# Substitutions in a nanobody against the molybdopterin synthase sulfur carrier subunit

The target was the bacterial molybdopterin synthase sulfur carrier subunit, a small protein that delivers sulfur during molybdenum cofactor synthesis.

Target sequence: MTTHGGMLTVRLVLFAQYRELLGDRERSVEVSEGTTPRALLARLSAGNSRLEALQAVVRFLVNSEFVSGEEPLQEGDELAFVPPVAGG

Starting nanobody: QVQLVESGGGLVQAGDSLRLSCAASGRSLSNFLMGWFRQAPGKERERVASINWSRGRTDYADSVKGRFTISRDNAKRTLYLQMNTLKPEDTAVYYCAAMSILHGDYWGQGTQVTVSS

Backbone model:
């Protein structure tokens, strides 16, 4: 799917450590076409050692579905970063 | 808000087919994972099948793979569950659900499916 201008708006929903470290419960984020959940997390984590550490163990939800984090986001997607819980 | 109304349940014989429908009203479903869940007496509610509304990607519980098919009609805002080769162990109340990270989860009232041997 292609949007006009090559930019997409994604709704980022923040729980647990992500909400604590990033300060918002949710925010709209502009990303370029082709941006994946993993790439967006890397962008948001830059310069923060706690967020960078979480990248290795994170899971991704897109529109309530767990995904690998390697598929490009689409306009209007709801994205959440899910840190590990016991057993993860 | 999202309101969900299931229909199509009933009493059938083992080996029969049945099609459930779930009519959705209210807000857009584009950010929702839609699903069918079921609960047999004395058991926990379990996921049967799900479909990502916008992308169409589906997933199934092992117990129904190859027998059940989930689908949706975007224009009619309707979710379907085609149940083939029904077994007595498929007997349960079937619930339609709409799940969104941002907007929360919504549930129908359920429809009874009874499969006699």
């Amino acid at each position: 799917m292609t949007t006009h201008g090559g930019m997409l708006t994604v709704r980022l929903v923040l729980f647990a450590q992500y909400r604590e470290l990033l300060g918002d419960r949710e925010r709209s984020v502009e990303v370029s076409e082709g941006t994946t959940p993993r790439a967006l997390l890397a962008r948001l984590s830059a310069g923060n050692s706690r967020l960078e550490a979480l990248q290795a163990v994170v899971r991704f939800l897109v529109n309530s579905e767990f995904v690998s984090g390697e598929e490009p986001l689409q306009e209007g997607d709801e994205l959440a970063f899910v840190p590990p819980v016991a057993g993860g | 808000q999202v309101q969900l109304v299931e229909s199509g349940g009933g009493l059938v014989q083992a080996g029969d087919s049945l099609r459930l429908s779930c009519a959705a009203s209210g807000r857009s479903l584009s950010n929702f994972l839609m699903g069918w869940f079921r609960q047999a007496p004395g058991k926990e509610r379990e996921r049967v099948a799900s479909i990502n509304w916008s992308r169409g990607r589906t997933d199934y519980a092992d117990s129904v793979k190859g027998r059940f098919t989930i689908s949706r009609d975007n224009a009619k805002r309707t979710l379907y569950l085609q149940m083939n080769t029904l077994k007595p162990e498929d007997t349960a109340v079937y619930y339609c659900a709409a799940m969104s990270i941002l907007h929360g989860d919504y549930w129908g009232q359920g429809t009874q499916v009874t499969v006699s041997s």

The target's site combined strand residues, including hydrophobic V13, L61 and A80 and acidic E78, with a loop-rich stretch from N63 to D77. The nanobody's CDR3 lay against the strands and S64, its CDR2 faced acidic E65, E71 and D77, and its CDR1 touched S64, G76 and E78. Numbering runs sequentially along each chain, without an antibody scheme.

All structures and outcomes were computed, and nothing was measured in a laboratory. Each mutant was built on, and compared with, the best design so far, called the template.

## I101Y

For I101Y, the model expected binding to hold roughly steady. In CDR3, I101 had packed against target V13, F15, L61, S64, E78 and A80. Tyrosine retained only F15 and L61 as packing partners, while binder S54 and H103 gained hydrogen bonds to target N63 and E78. Gains and losses may have cancelled, and the template stayed.

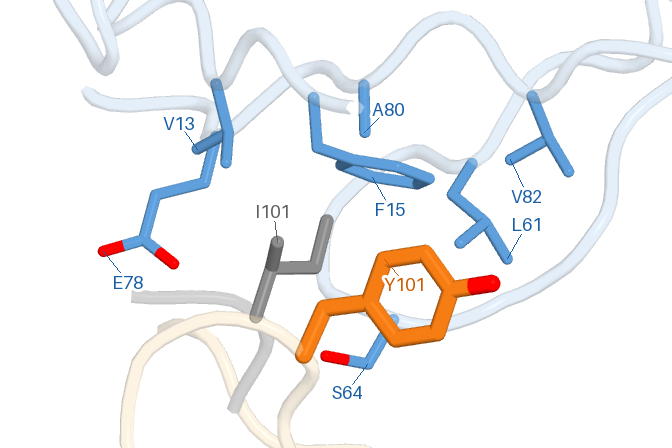
I101Y with target V13, F15, L61 and A80, showing the old side chain in gray, the new one in orange and target residues in blue. The close-ups each come from a single predicted structure, whose polar contacts are dashed; the text follows the consensus of the predictions, so the two can differ.

## N52D

In this model, N52D appeared to leave binding no better or worse. CDR2's N52 had hydrogen-bonded to target E65. Aspartate bonded to target N63 instead, but put a negative charge near E65, perhaps offsetting any benefit. Asparagine was retained.

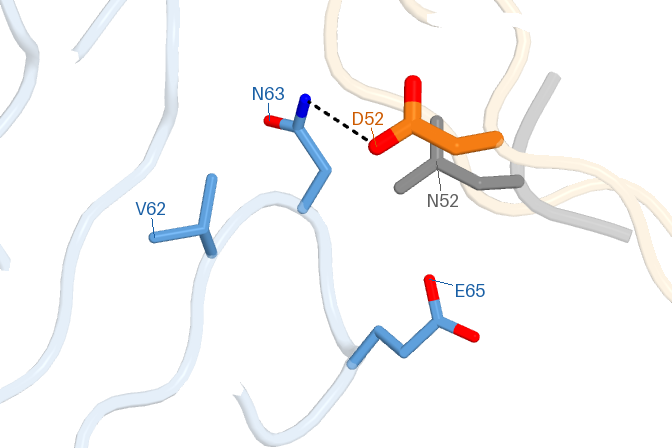
N52D beside target V62, N63 and E65.

## I101K

With I101K, the target was predicted to find the nanobody a looser partner. The model could not place this mutant reliably. Lysine would bring a charge into the largely hydrophobic patch that isoleucine had covered, probably at the cost of shedding its water.

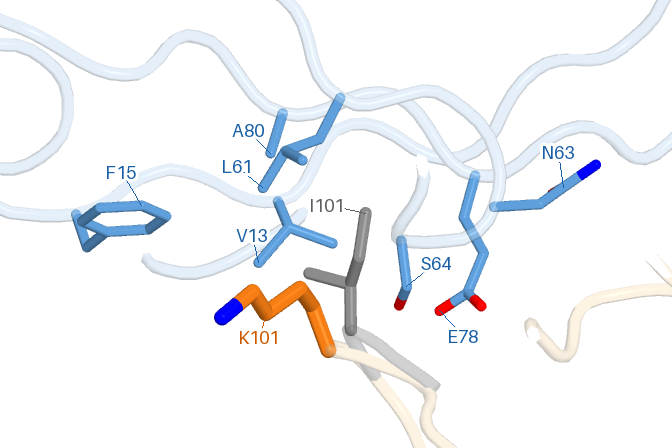
I101K among target V13, L61, E78 and A80.

## I101F

The I101F mutant was predicted to engage the target far more strongly than the template did. Phenylalanine kept most of isoleucine's packing, traded target F15 for L79, and lost the backbone hydrogen bond to E78. Binder S54 and H103 again bonded to target N63 and E78. Since tyrosine had also produced those bonds, the difference probably lay in a ring without a hydroxyl covering the hydrophobic patch better. This mutant became the template.

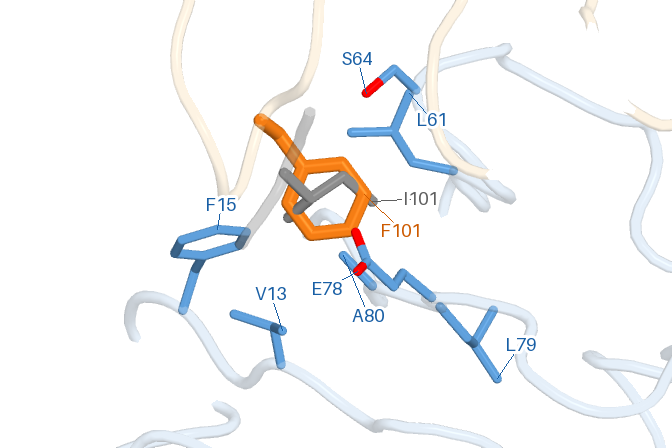
I101F among target V13, L61, L79 and A80.

## L33R/S100F

Computationally, L33R/S100F bound very unfavorably compared with the template, and no dependable complex emerged. CDR1's L33 had packed on target S64, while CDR3's S100 only grazed S64 and E78. Either larger side chain could have crowded the interface, but their effects could not be separated.

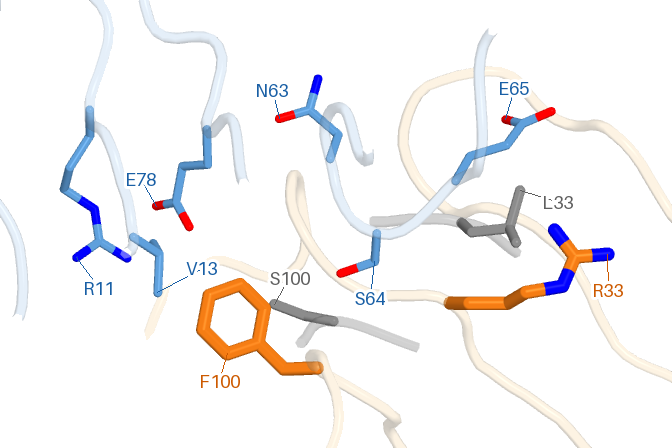
L33R/S100F near target N63, S64, E65 and E78.

## F101R

Our calculations indicated that F101R strongly disfavored complex formation. The ring's packing on target V13, L61, L79 and A80 gave way to an uncertain placement. As with lysine, the hydrophobic patch seemed to reject a charge, even with acidic E78 nearby.

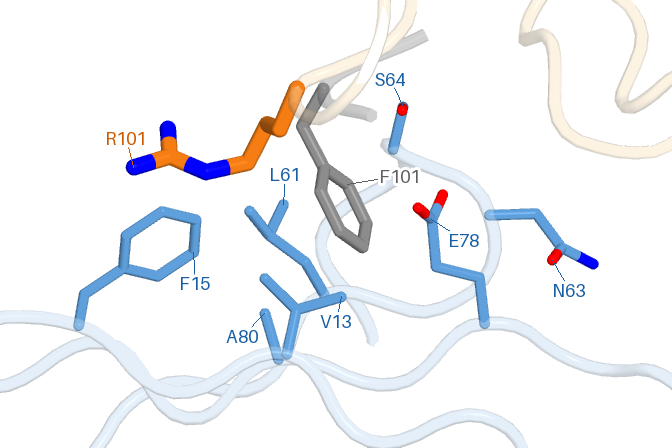
F101R among target V13, L61, E78 and A80.

## L102E

For L102E, the model expected binding to fall sharply. CDR3's L102 had packed on target R11, V13 and E78, and the mutant had no trustworthy bound position. Glutamate might have paired with R11, but lost hydrophobic contact and repulsion from E78 plausibly mattered more.

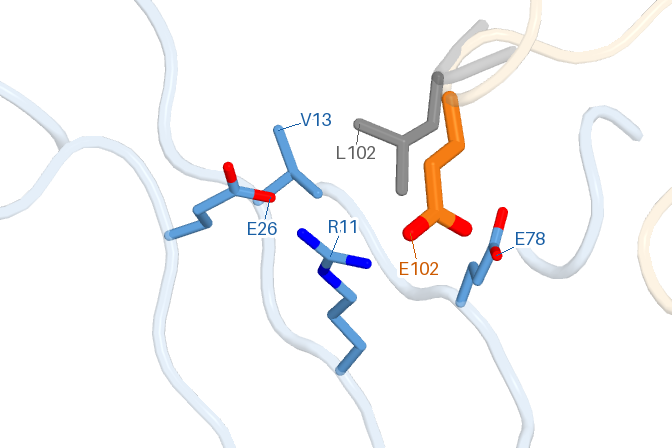
L102E against target R11, V13, E26 and E78.

## R57G

In this model, R57G appeared to leave the nanobody much worse at binding. CDR2's R57 had formed salt bridges with target E65 and E71, which glycine, lacking a side chain, cannot do. The mutant could not be docked convincingly, suggesting that these bridges anchored the loop.

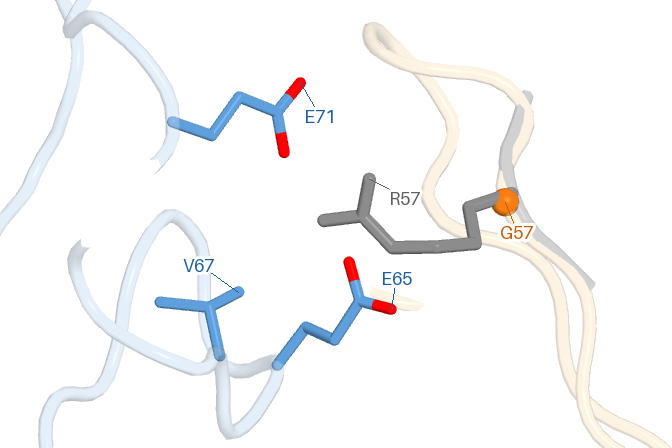
R57G facing target E65, V67 and E71.

## L33W

L33W was predicted to give the target a far looser partner. Leucine had rested against target S64, and with tryptophan the binding mode became uncertain. The large indole ring probably lacked room there.

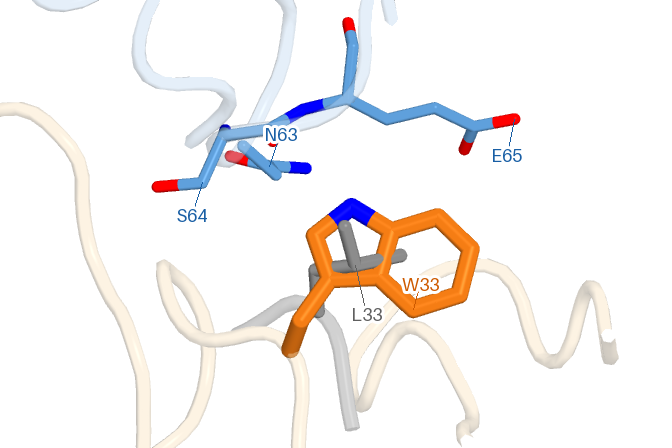
L33W beside target N63, S64 and E65.

## N31H

The N31H mutant engaged the target much less strongly than the template in the prediction. CDR1's N31 had packed on target N63 and E78 and hydrogen-bonded to N63 and the G76 backbone. Histidine yielded no reliable arrangement, perhaps because its ring was too bulky for this spot.

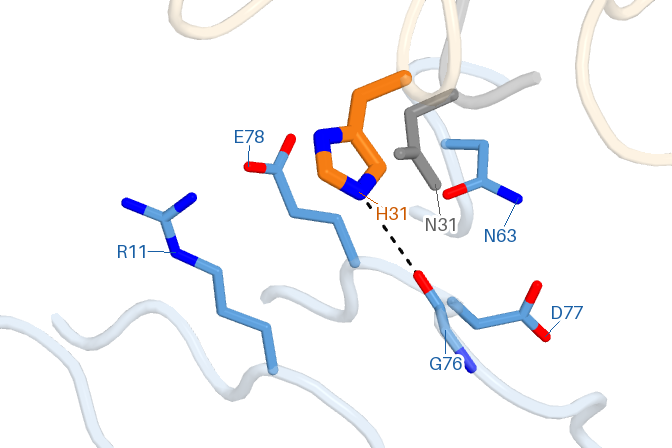
N31H near target N63, G76 and E78.

## S30F/N31V

Computationally, S30F/N31V bound favorably compared with the template. In CDR1, S30 had only brushed target N63, whereas F30 packed on target G76, where the absence of a side chain can let a ring lie close. V31 kept asparagine's packing on target N63 and E78 without its hydrogen bonds, and binder L33 lost touch with S64. Added nonpolar contact may have outweighed these losses, though neither substitution could be credited alone. Both entered the template.

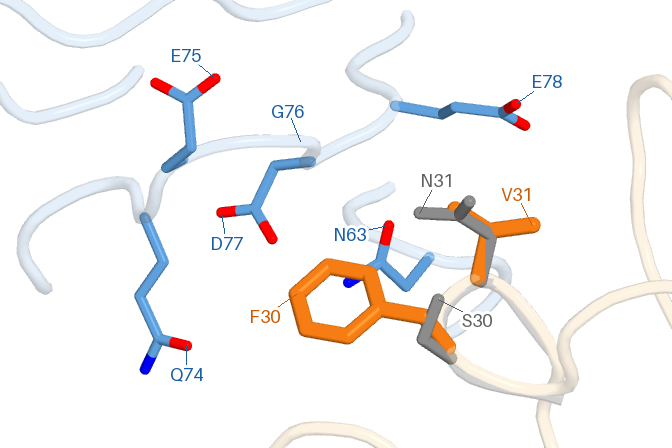
S30F/N31V near target N63, G76 and E78.

## V31I

Our calculations indicated that V31I disfavored complex formation. Isoleucine still packed on target N63 and E78 and added a backbone hydrogen bond to S64. However, binder M99 lost its own backbone bond to S64, and F101 lost contact with target V13 and S64. The extra carbon may have nudged CDR3 out of place, so valine stayed.

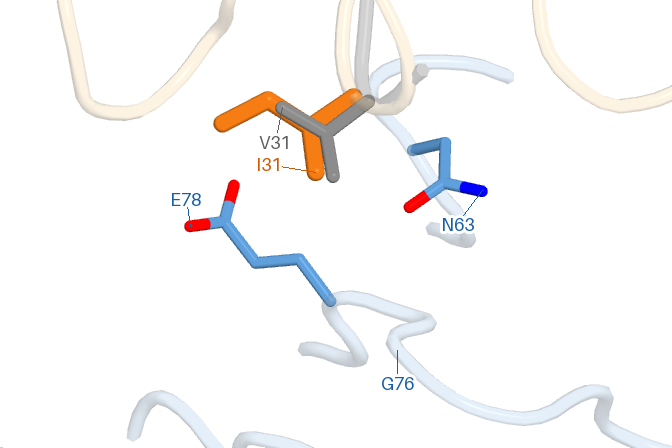
V31I near target N63, G76 and E78.

## S54T

For S54T, the model expected a steep drop in binding. CDR2's S54 had hydrogen-bonded to target N63, and the mutant could not be positioned with confidence. Threonine keeps a hydroxyl, so the contacts did not explain so large an effect, although its methyl group may have fitted poorly.

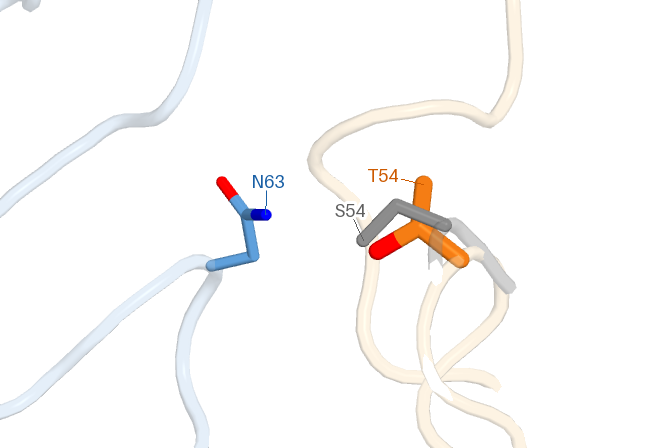
S54T beside target N63.

## F101L

In this model, F101L appeared to make the nanobody a better binder. Leucine gave up packing on target F15 and S64 but held V13, L61, E78 and A80 and added L79. The backbones of L101 and L102 both gained hydrogen bonds to target E78, and binder L33 returned to S64. The smaller hydrophobic side chain perhaps let CDR3 settle closer. This mutant became the template.

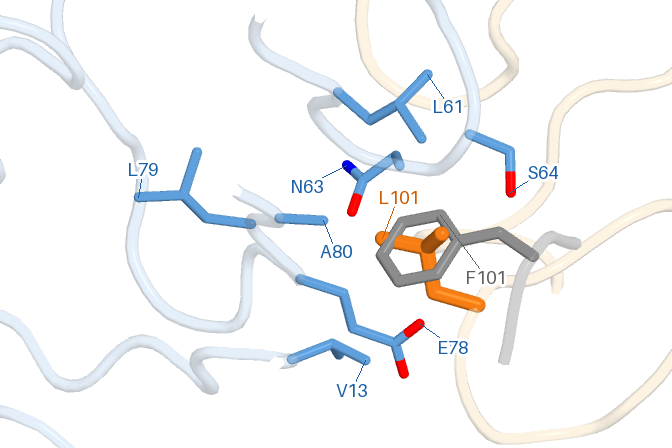
F101L among target V13, L61, E78, L79 and A80.

## L102P

With L102P, the target was expected to find the nanobody a much looser partner. L102 had packed on target R11, V13, E26 and E78, with a backbone hydrogen bond to E78. Proline reaches less far, has no backbone NH and restricts loop shape, any of which could explain why no credible complex was found.

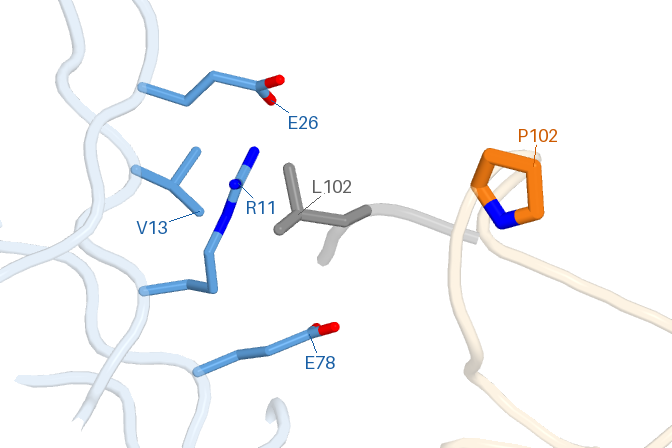
L102P against target R11, V13, E26 and E78.

## R57K

The R57K mutant was predicted to engage the target far less strongly than the template did. Lysine kept the salt bridge to target E65 but lost the one to E71, and binder L101 lost its L79 packing and its backbone bond to E78. Positive charge alone seemed insufficient: arginine's longer, broader side chain was probably needed to span the glutamates.

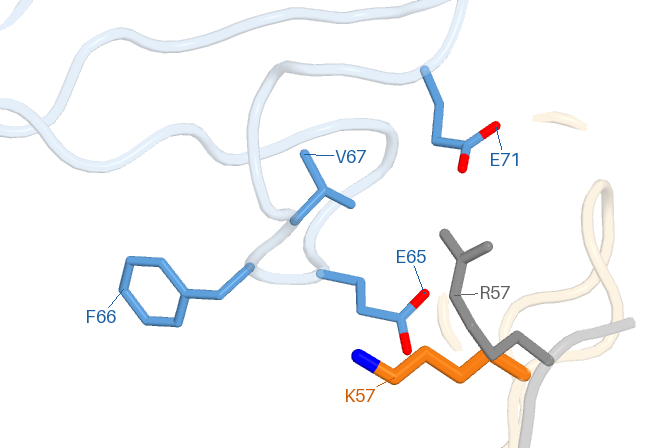
R57K facing target E65, V67 and E71.

## L33F

Computationally, L33F bound much less favorably than the template. Leucine had packed on target S64, and phenylalanine left the model without a convincing complex. Like tryptophan, it was probably too large for the space.

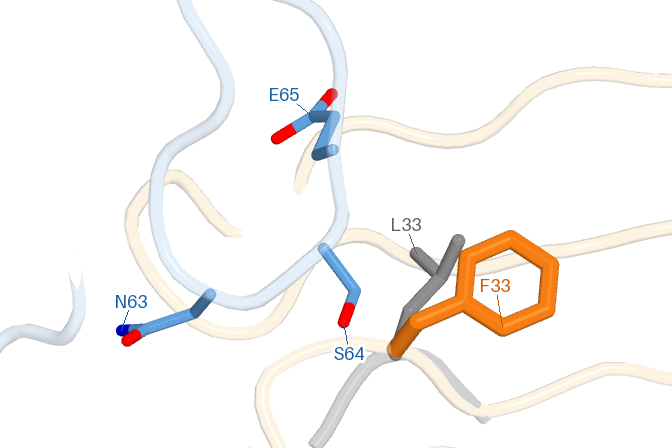
L33F beside target N63, S64 and E65.

## What this target wants from a binder

The best design carried S30F/N31V/I101L. It was predicted to bind far better than the starting nanobody, with a confidently modelled interface.

Final nanobody: QVQLVESGGGLVQAGDSLRLSCAASGRSLFVFLMGWFRQAPGKERERVASINWSRGRTDYADSVKGRFTISRDNAKRTLYLQMNTLKPEDTAVYYCAAMSLLHGDYWGQGTQVTVSS

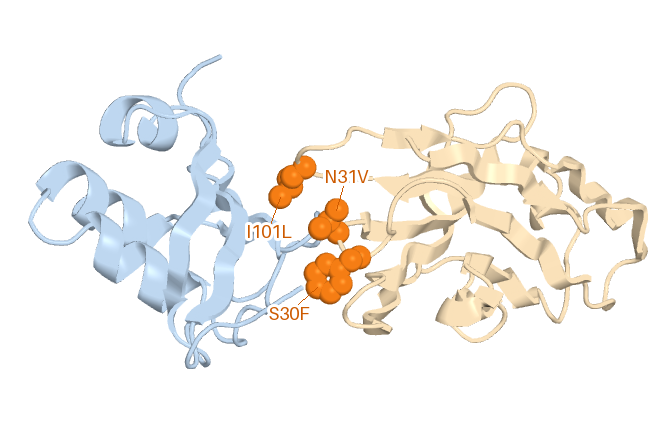
The final complex, with the target in pale blue, the nanobody in pale orange and side chains that differ from the start as orange spheres.

In CDR3, the predictions favored hydrophobic side chains over the target's strands. Leucine did best at binder position 101, against target V13, L61, L79 and A80, and was also preferred at 102, with both backbones bonding to target E78.

In CDR2, they favored R57 bridging target E65 and E71, and S54 bonding to N63, while position 52 tolerated asparagine or aspartate. In CDR1, they favored F30 on target G76 paired with a compact V31, and leucine at 33 beside target S64.

The predictions argued against positive charge at 101, glutamate or proline at 102, aromatic rings at 33, and histidine or isoleucine at 31. Even the conservative substitutions S54T and R57K were predicted to be costly, suggesting that this site demands the right shape as well as the right chemistry.